Shaping a nanobody against ribosomal protein bS6

The starting design is a 123-residue nanobody that rests its CDR2 and CDR3 loops on the strands of its target, small ribosomal subunit protein bS6 from an unclassified Candidatus Cloacimonadota bacterium. All structures and binding effects here are inferred by computation, not observed in experiments.

Target: MIKDYELMIMYTPKLKPEEADLANEAALNQLKEAGAEIIKTDPWGKRMLAYPIDKLQEAYYYVNYLKLDSLAVKDIQASFNINEKMIRHMFVALDSK

Starting binder: QVQLVETGGGLVQAGGSLRLSCAASGSSFSAYTMGWFRQAPGKEREFVATIIKGVDLLYYADSVKGRFTISRDNGKNMVYLQMHSLKPEDTAIYYCAASRRFVRDDLSRFDYWGQGTQVTVSS

A model of the two together, with the target as the first chain:
């Protein structure tokens, strides 16, 4: 079933800003190929982490708003988990509640 | 489905320090973005600080950056606002707020609010 999602993706600080933009564009294209409708993307920029993740102190943050079939999420997450540019990703379903 | 109660407000002289606490009860605390907002008499409620769910990214209003620190203790279901170098313009009711979303400073995205605690900074 199609749901609204907020998807935060964190990219390695080793990227230049334009490279992080391209990496997120690639992630959005992958989502579209899986049937997603991209509503908007909110780049939060390069931010200091409150606590290190994998010894990193910074990351590029993108919050993506999309509609996607919930059955497609598992395969997308598997692909994101092996993406060397992505430190973390988090899907949050936006219920009407 | 989370209830929030602020404590720690009071009267303090300019230049002083104060620590606000927010106790959360109900649903899992770690699943919420937590924030502090404040409202001075005759003014609109304004953003102070946020700690983002999942990654605990910290975000501060420019007016408090370097003076205030937000933190959380997921084991105790507590959020704190440590305030230093307080100024008379910091006088306000301080509200703890919670959201299920990834949100920085957008007050309309916070669904759960405490009753507030008064902070008064005398000159």
């Amino acid at each position: 079933m199609i749901k609204d999602y907020e998807l935060m993706i964190m990219y390695t600080p080793k990227l230049k800003p334009e490279e992080a933009d391209l990496a997120n564009e690639a992630a959005l294209n992958q989502l579209k190929e899986a049937g997603a409708e991209i509503i908007k993307t909110d780049p939060w920029g390069k931010r200091m982490l409150a606590y290190p993740i994998d010894k990193l102190q910074e990351a590029y943050y993108y919050v993506n708003y999309l509609k996607l079939d919930s059955l497609a999420v598992k395969d997308i997450q598997a692909s994101f988990n092996i993406n060397e540019k992505m430190i973390r990703h988090m899907f949050v379903a936006l219920d009407s509640k | 489905q989370v209830q929030l109660v602020e404590t720690g407000g009071g009267l303090v002289q300019a230049g002083g320090s104060l620590r606000l606490s927010c106790a959360a009860s109900g649903s899992s605390f770690s699943a919420y973005t937590m924030g502090w907002f404040r409202q001075a008499p005759g003014k609109e409620r304004e953003f102070v600080a946020t700690i983002i769910k999942g990654v605990d990214l910290l975000y501060y209003a420019d007016s408090v950056k370097g003076r205030f620190t937000i933190s959380r203790d997921n084991g105790k279901n507590m959020v704190y606002l440590q305030m230093h170098s307080l100024k008379p313009e910091d006088t306000a009711i301080y509200y703890c707020a919670a959201s299920r979303r990834f949100v920085r400073d957008d007050l309309s995205r916070f669904d759960y609010w405490g009753q507030g605690t008064q902070v008064t900074v005398s000159s």

Numbering runs sequentially along each chain, not by an antibody scheme. In the binder's CDR2, I52, V55 and L57 cover target M8, M10, W44, R47 and Y61, while D56 and L58 lie near target A50. In its CDR3, F102 sits among nonpolar side chains, and R101 and R104 form salt bridges with target E6 and D42.

Each round makes one or more swaps in the binder and compares the variant with the parent, the best design so far.

Round 1. Q: Is F102Y+R104Y a predicted improvement in binding? A: No, a large regression, and the model cannot place the variant reliably. In the parent's CDR3, F102 nestles among target E6, M8, W44, V63, M90 and V92, with its backbone hydrogen-bonded to E6. Tyrosine may push a hydroxyl into this mostly greasy pocket, but the R104 salt bridge is also removed, so blame cannot be assigned.

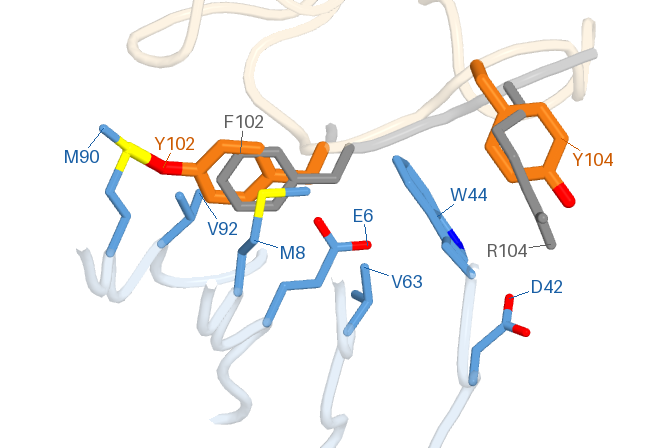
F102Y+R104Y near target E6, M8, D42 and W44, with old side chains gray, new ones orange and target residues blue. Only one of the repeated predictions is pictured each time, with dashes for its possible hydrogen bonds; only those that persist from model to model count as bonds in the text.

Round 2. Q: For predicted binding, is F102W+V103I an upgrade or a downgrade? A: A steep downgrade, with no dependable pose. Binder V103 only grazes target W44, whereas its neighbor F102 is surrounded. Both swaps add bulk, and an oversized tryptophan seems the likelier trouble, though neither is tested alone.

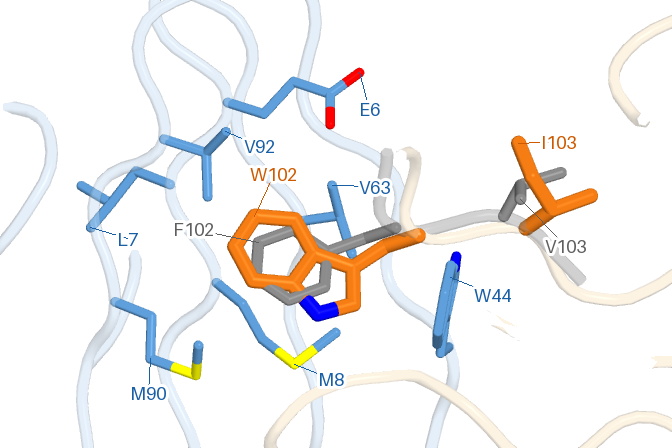
F102W+V103I among target E6, M8, W44, V63, M90 and V92.

Round 3. Q: Should D56M+F102Y bind less or more avidly than the parent? A: Far less avidly, by prediction, and its placement is uncertain. Binder D56, in CDR2, lies against target A50 and Y51. Tyrosine at 102 is the swap shared with round 1, which strengthens the suspicion that the pocket dislikes its hydroxyl.

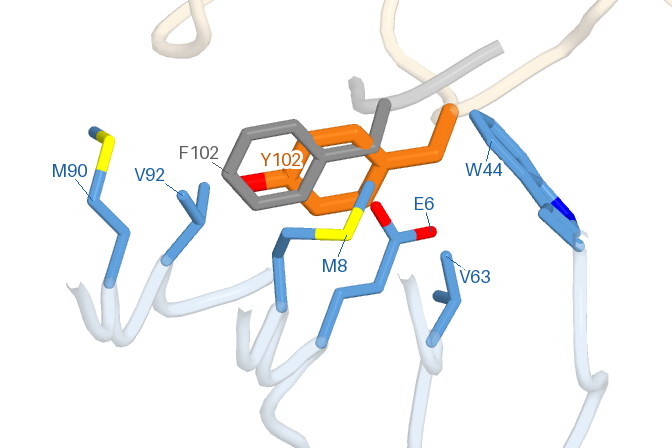
F102Y beside target M8, W44, V63, M90 and V92.

Round 4. Q: With V55M+R104M, would the modelled complex be more or less stable? A: About equally stable, so the parent stays. Binder M55 covers target M8, M10 and Y61 just as valine does. Binder M104 gives up the salt bridge to target D42 but keeps W44 and now leans on R47, a positive neighbor that may have repelled arginine. That bridge appears dispensable, although gains and losses could be cancelling.

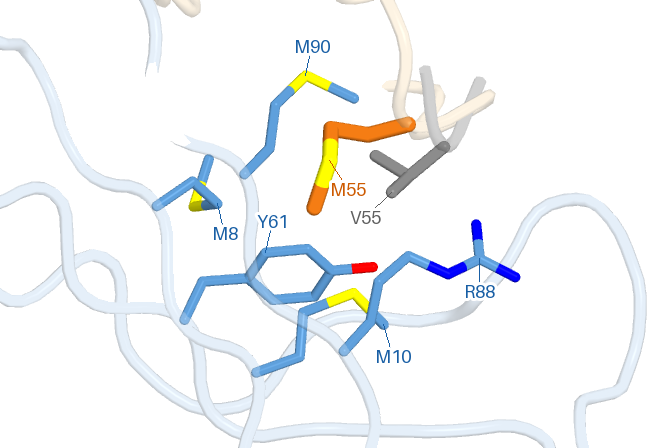
V55M near target M8, M10 and Y61.

Round 5. Q: Is the computed effect of L57V+F102N+R109F on affinity positive, negative or null? A: Strongly negative, with no trustworthy pose. Valine shortens the binder side chain spanning target W44, R47 and Y61, and asparagine puts a small polar group where F102 fills its pocket. Either could outweigh any relief from removing binder R109's positive charge near target K40.

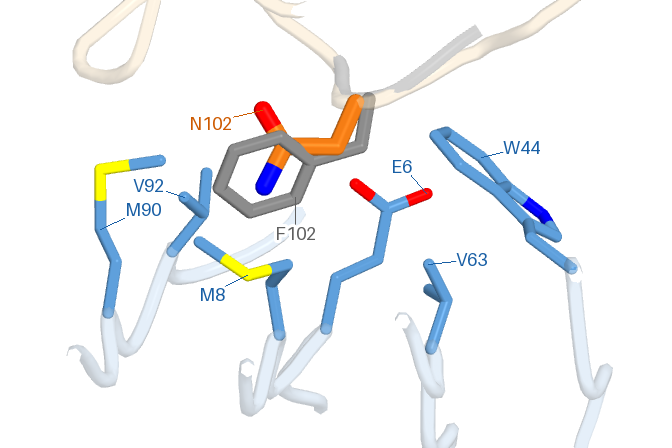
F102N among target E6, M8, W44, V63, M90 and V92.

Round 6. Q: Might K53I+R109L be expected to bind more poorly? A: No, it should bind better, and it becomes the parent. In CDR2, binder K53 brushes target M90 and V92, and I53 brushes only M90. In CDR3, L109 makes no lasting contact but removes the like charge near target K40. Binder Y32, in CDR1, now settles against target M90 and V92. Less repulsion and this added packing may both contribute.

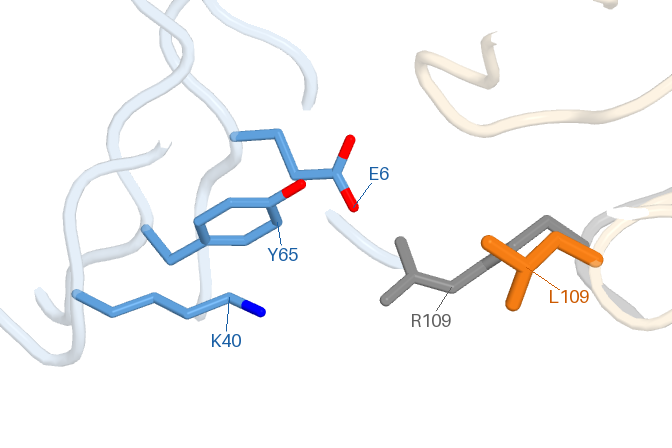
R109L with target E6, K40 and Y65.

Round 7. Q: Does L58P improve predicted binding? A: Yes, and the proline is carried forward. Binder L58 rests on target A50, while P58 merely skims target M48, so contacts do not explain the gain. Proline restricts the backbone and may help hold CDR2 in a useful shape.

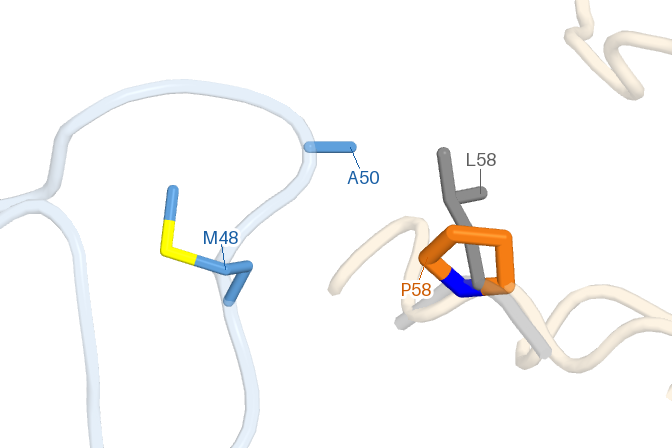
L58P beside target M48 and A50.

Round 8. Q: Is R101A an upgrade or a downgrade in the model? A: A severe downgrade, leaving the pose unresolved. In CDR3, binder R101 lies along target E6 and L94 and pairs its charge with E6. Alanine offers neither the reach nor the charge. This lone swap shows that the prediction depends on the arginine, without separating its packing from its salt bridge.

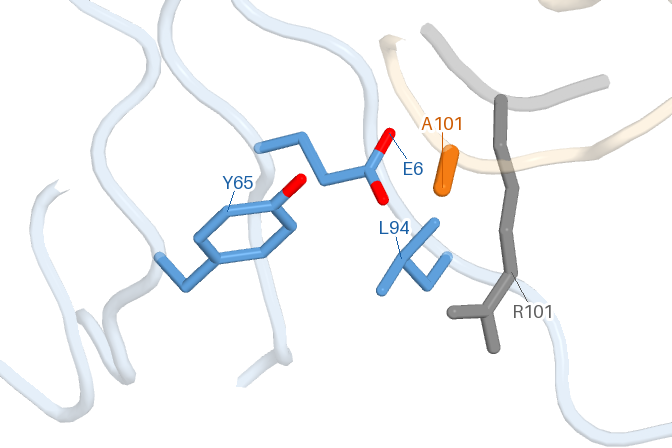
R101A near target E6, Y65 and L94.

Round 9. Q: Is Y32I+F102L+R104Y predicted to bind less or more avidly? A: Less avidly. Binder I32 still meets target V92. Binder L102 keeps the backbone hydrogen bond to target E6 but no longer reaches W44 or M90, and binder Y104 keeps W44 without bridging to D42. Binder I52 also loses target M8, and binder G54 its backbone bond to target R88. Leucine seems to suit the pocket's chemistry yet underfill it, though the other swaps may share the cost.

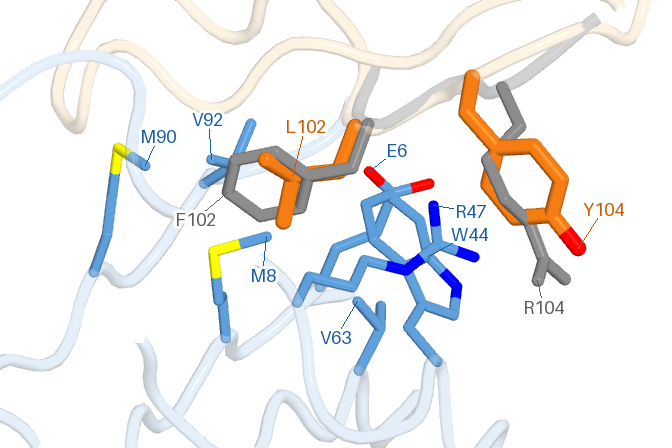
F102L+R104Y with target E6, M8, W44, R47 and M90.

Round 10. Q: Would G54R+V55I make the computed complex more or less stable? A: About equally stable, and the parent is unchanged. In CDR2, R54 trades glycine's backbone bond to target R88 for contact with target M90, while position 55 shifts from target M10 and R88 to M8 and M90. Binder D56 moves from target Y51 to A50, and binder Y32 and I52 lose target V92 and M8, respectively. The exchanges appear to balance.

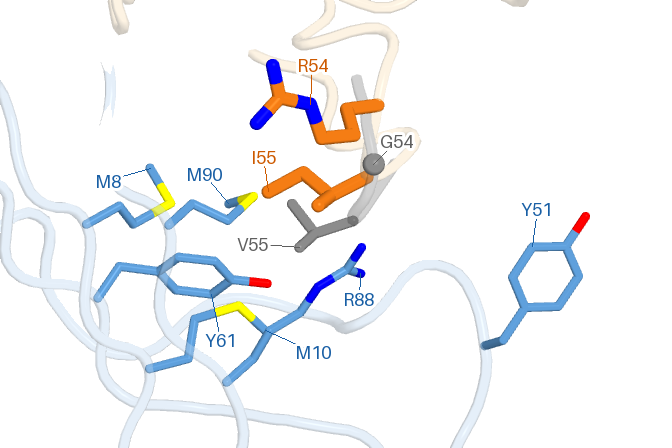
G54R+V55I near target M8, M10, R88 and M90.

Round 11. Q: Is the predicted effect of G54R+V55I+S99T on affinity positive, negative or null? A: Positive, and all three swaps enter the parent. Binder R54 meets target M90 despite the nearby like charge of target R88, and binder I55 lies against both. The Y32 and I52 contacts are lost as before. Only S99T separates this from round 10, yet neither serine nor threonine at this CDR3 position holds a steady target contact. Its benefit may be indirect, perhaps through loop shape.

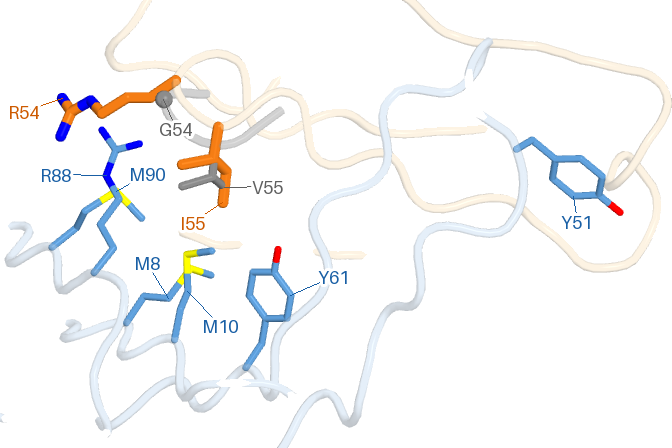
G54R+V55I with target M8, M10, Y61, R88 and M90.

Round 12. Q: Might I52R+D56P+R100N be expected to bind more poorly? A: Yes, much more poorly, and no convincing pose emerges. Binder I52 rests on target W44, D56 now has no stable partner, and R100, in CDR3, only grazes target V92. A charge replacing nonpolar contact could be costly, as could another proline in CDR2, but the causes are entangled.

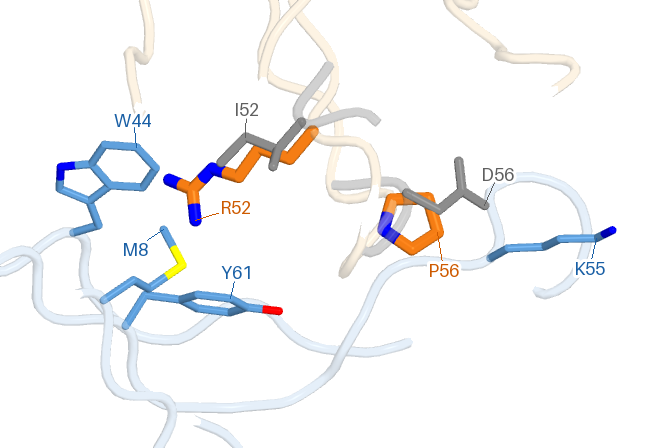
I52R+D56P laid onto the parent's pose, with target M8, W44, K55 and Y61.

Round 13. Q: Does L57K+R100G represent a predicted improvement? A: No, a major regression, without a reliable placement. Lysine brings a positive charge to where binder L57 touches target W44, Y61 and the positive R47, a plausible mismatch. Glycine at binder position 100 sacrifices little direct contact but could loosen CDR3.

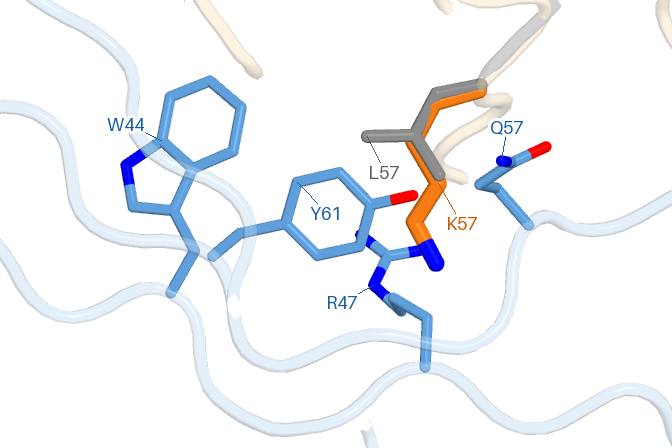
L57K laid onto the parent's pose, near target W44, R47 and Y61.

Round 14. Q: For modelled binding, is D56Y+L57Y an upgrade or a downgrade? A: An upgrade, which becomes the parent. Where aspartate has no steady partner, binder Y56 lies against the target loop at Y51 and P52. Binder Y57 retains leucine's contacts with target W44, R47 and Y61, adds L49 and hydrogen-bonds to R47. Binder I55 also gains target M8. Broad rings seem to suit this aromatic, partly polar surface, though the two swaps cannot be credited separately.

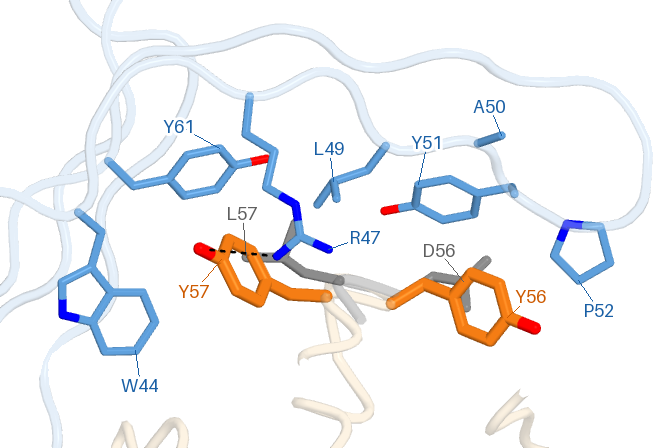
D56Y+L57Y against target W44, R47, L49, Y51, P52 and Y61.

Round 15. Q: Is I55D expected to bind less or more avidly? A: Far less avidly, and the model finds no settled pose. Binder I55 is tucked among target M8, M10, Y61, R88 and M90, with a backbone hydrogen bond to Y51. Aspartate probably pays heavily to shed water in this largely nonpolar site, even with target R88 nearby.

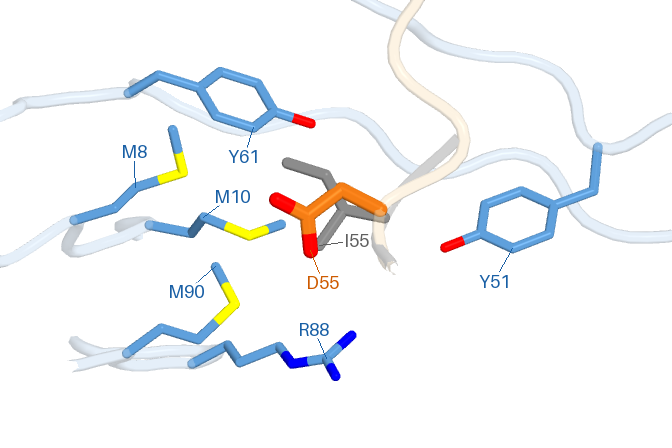
I55D laid onto the parent's pose, among target M8, M10, Y61, R88 and M90.

Round 16. Q: With Y57M+Y59D, would the predicted complex be more or less stable? A: Much less stable. Binder M57 keeps target W44, R47 and Y61 but loses L49 and the hydrogen bond. Binder Y59, in CDR2, only brushes target R47, whereas D59 forms a salt bridge with it. Meanwhile, binder R104 comes near R47's like charge, and binder R54 and I55 slip off target R88. The new bridge apparently cannot repay these losses.

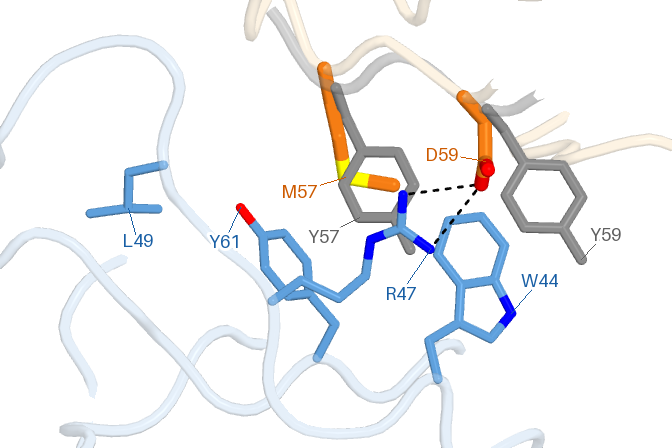
Y57M+Y59D near target W44, R47, L49 and Y61.

Round 17. Q: Is the computed effect of Y57E+F102Y+R104W on affinity positive, negative or null? A: Heavily negative, with the pose left in doubt. Glutamate removes the binder ring spanning target W44, R47, L49 and Y61, tryptophan removes the bridge to target D42, and the suspect hydroxyl returns at binder position 102. Any of these could contribute.

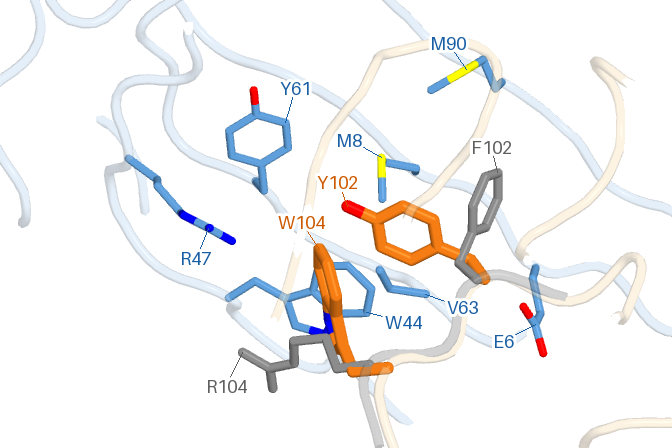
F102Y+R104W laid onto the parent's pose, with target E6, M8, W44 and R47.

Round 18. Q: Might Y56F+R101G be expected to bind more poorly? A: Yes, far more poorly, and it cannot be placed with confidence. Phenylalanine preserves the binder ring that meets target Y51 and P52, while glycine removes the side chain that engages target E6 and L94. Given round 8, losing R101 is probably explanation enough.

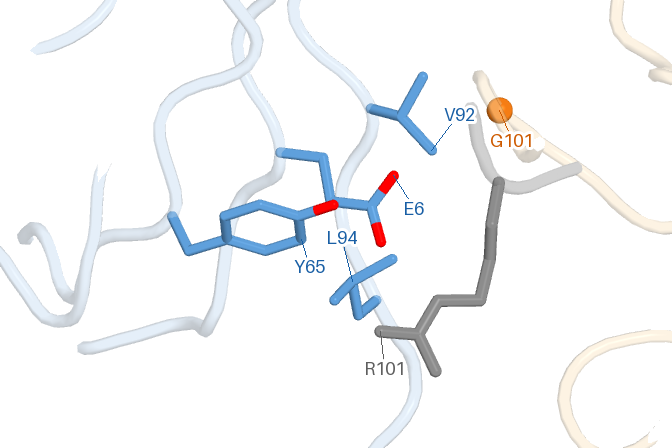
R101G laid onto the parent's pose, near target E6, V92 and L94.

The best design overall comes from round 14 and carries K53I+G54R+V55I+D56Y+L57Y+L58P+S99T+R109L. It is predicted to bind far better than the start, through a confidently modelled interface in which the backbone of binder P58 also hydrogen-bonds to target R47.

Final binder: QVQLVETGGGLVQAGGSLRLSCAASGSSFSAYTMGWFRQAPGKEREFVATIIIRIYYPYYADSVKGRFTISRDNGKNMVYLQMHSLKPEDTAIYYCAATRRFVRDDLSLFDYWGQGTQVTVSS

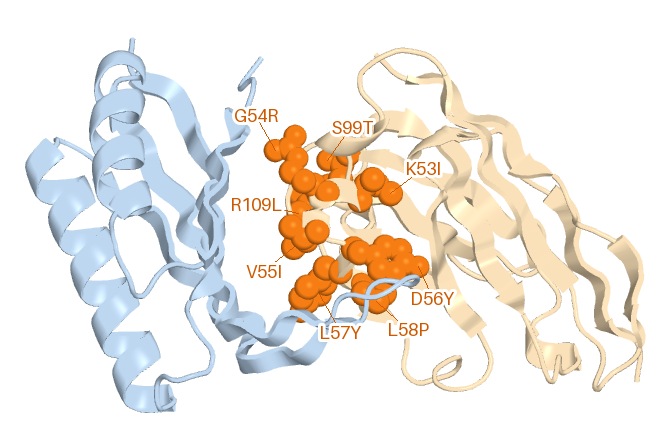
The whole final complex, with the target pale blue, the binder pale orange and side chains that differ from the start as orange spheres.

What does this target want? In the binder's CDR3, the predictions favor arginine at 101, paired with target E6, and phenylalanine at 102, in the pocket lined by target M8, W44, V63, M90 and V92. Every variant replacing either fares worse, although 102 is never changed alone. Position 104 looks more tolerant, accepting methionine against target W44 in place of the arginine that bridges to D42.

In CDR2, the predictions favor a nonpolar side chain at 55 against the target's methionines, isoleucine at 52 on target W44, and tyrosines at 56 and 57 to cover target Y51 and P52 and engage R47. Proline at 58 and, in CDR3, threonine at 99 seem to help indirectly.

The predictions argue against shortening binder R101 or burying aspartate at 55. More tentatively, they discourage polar or larger groups at 102, charges at 52 or 57, a positive charge near target K40, and giving up broad packing for a new salt bridge.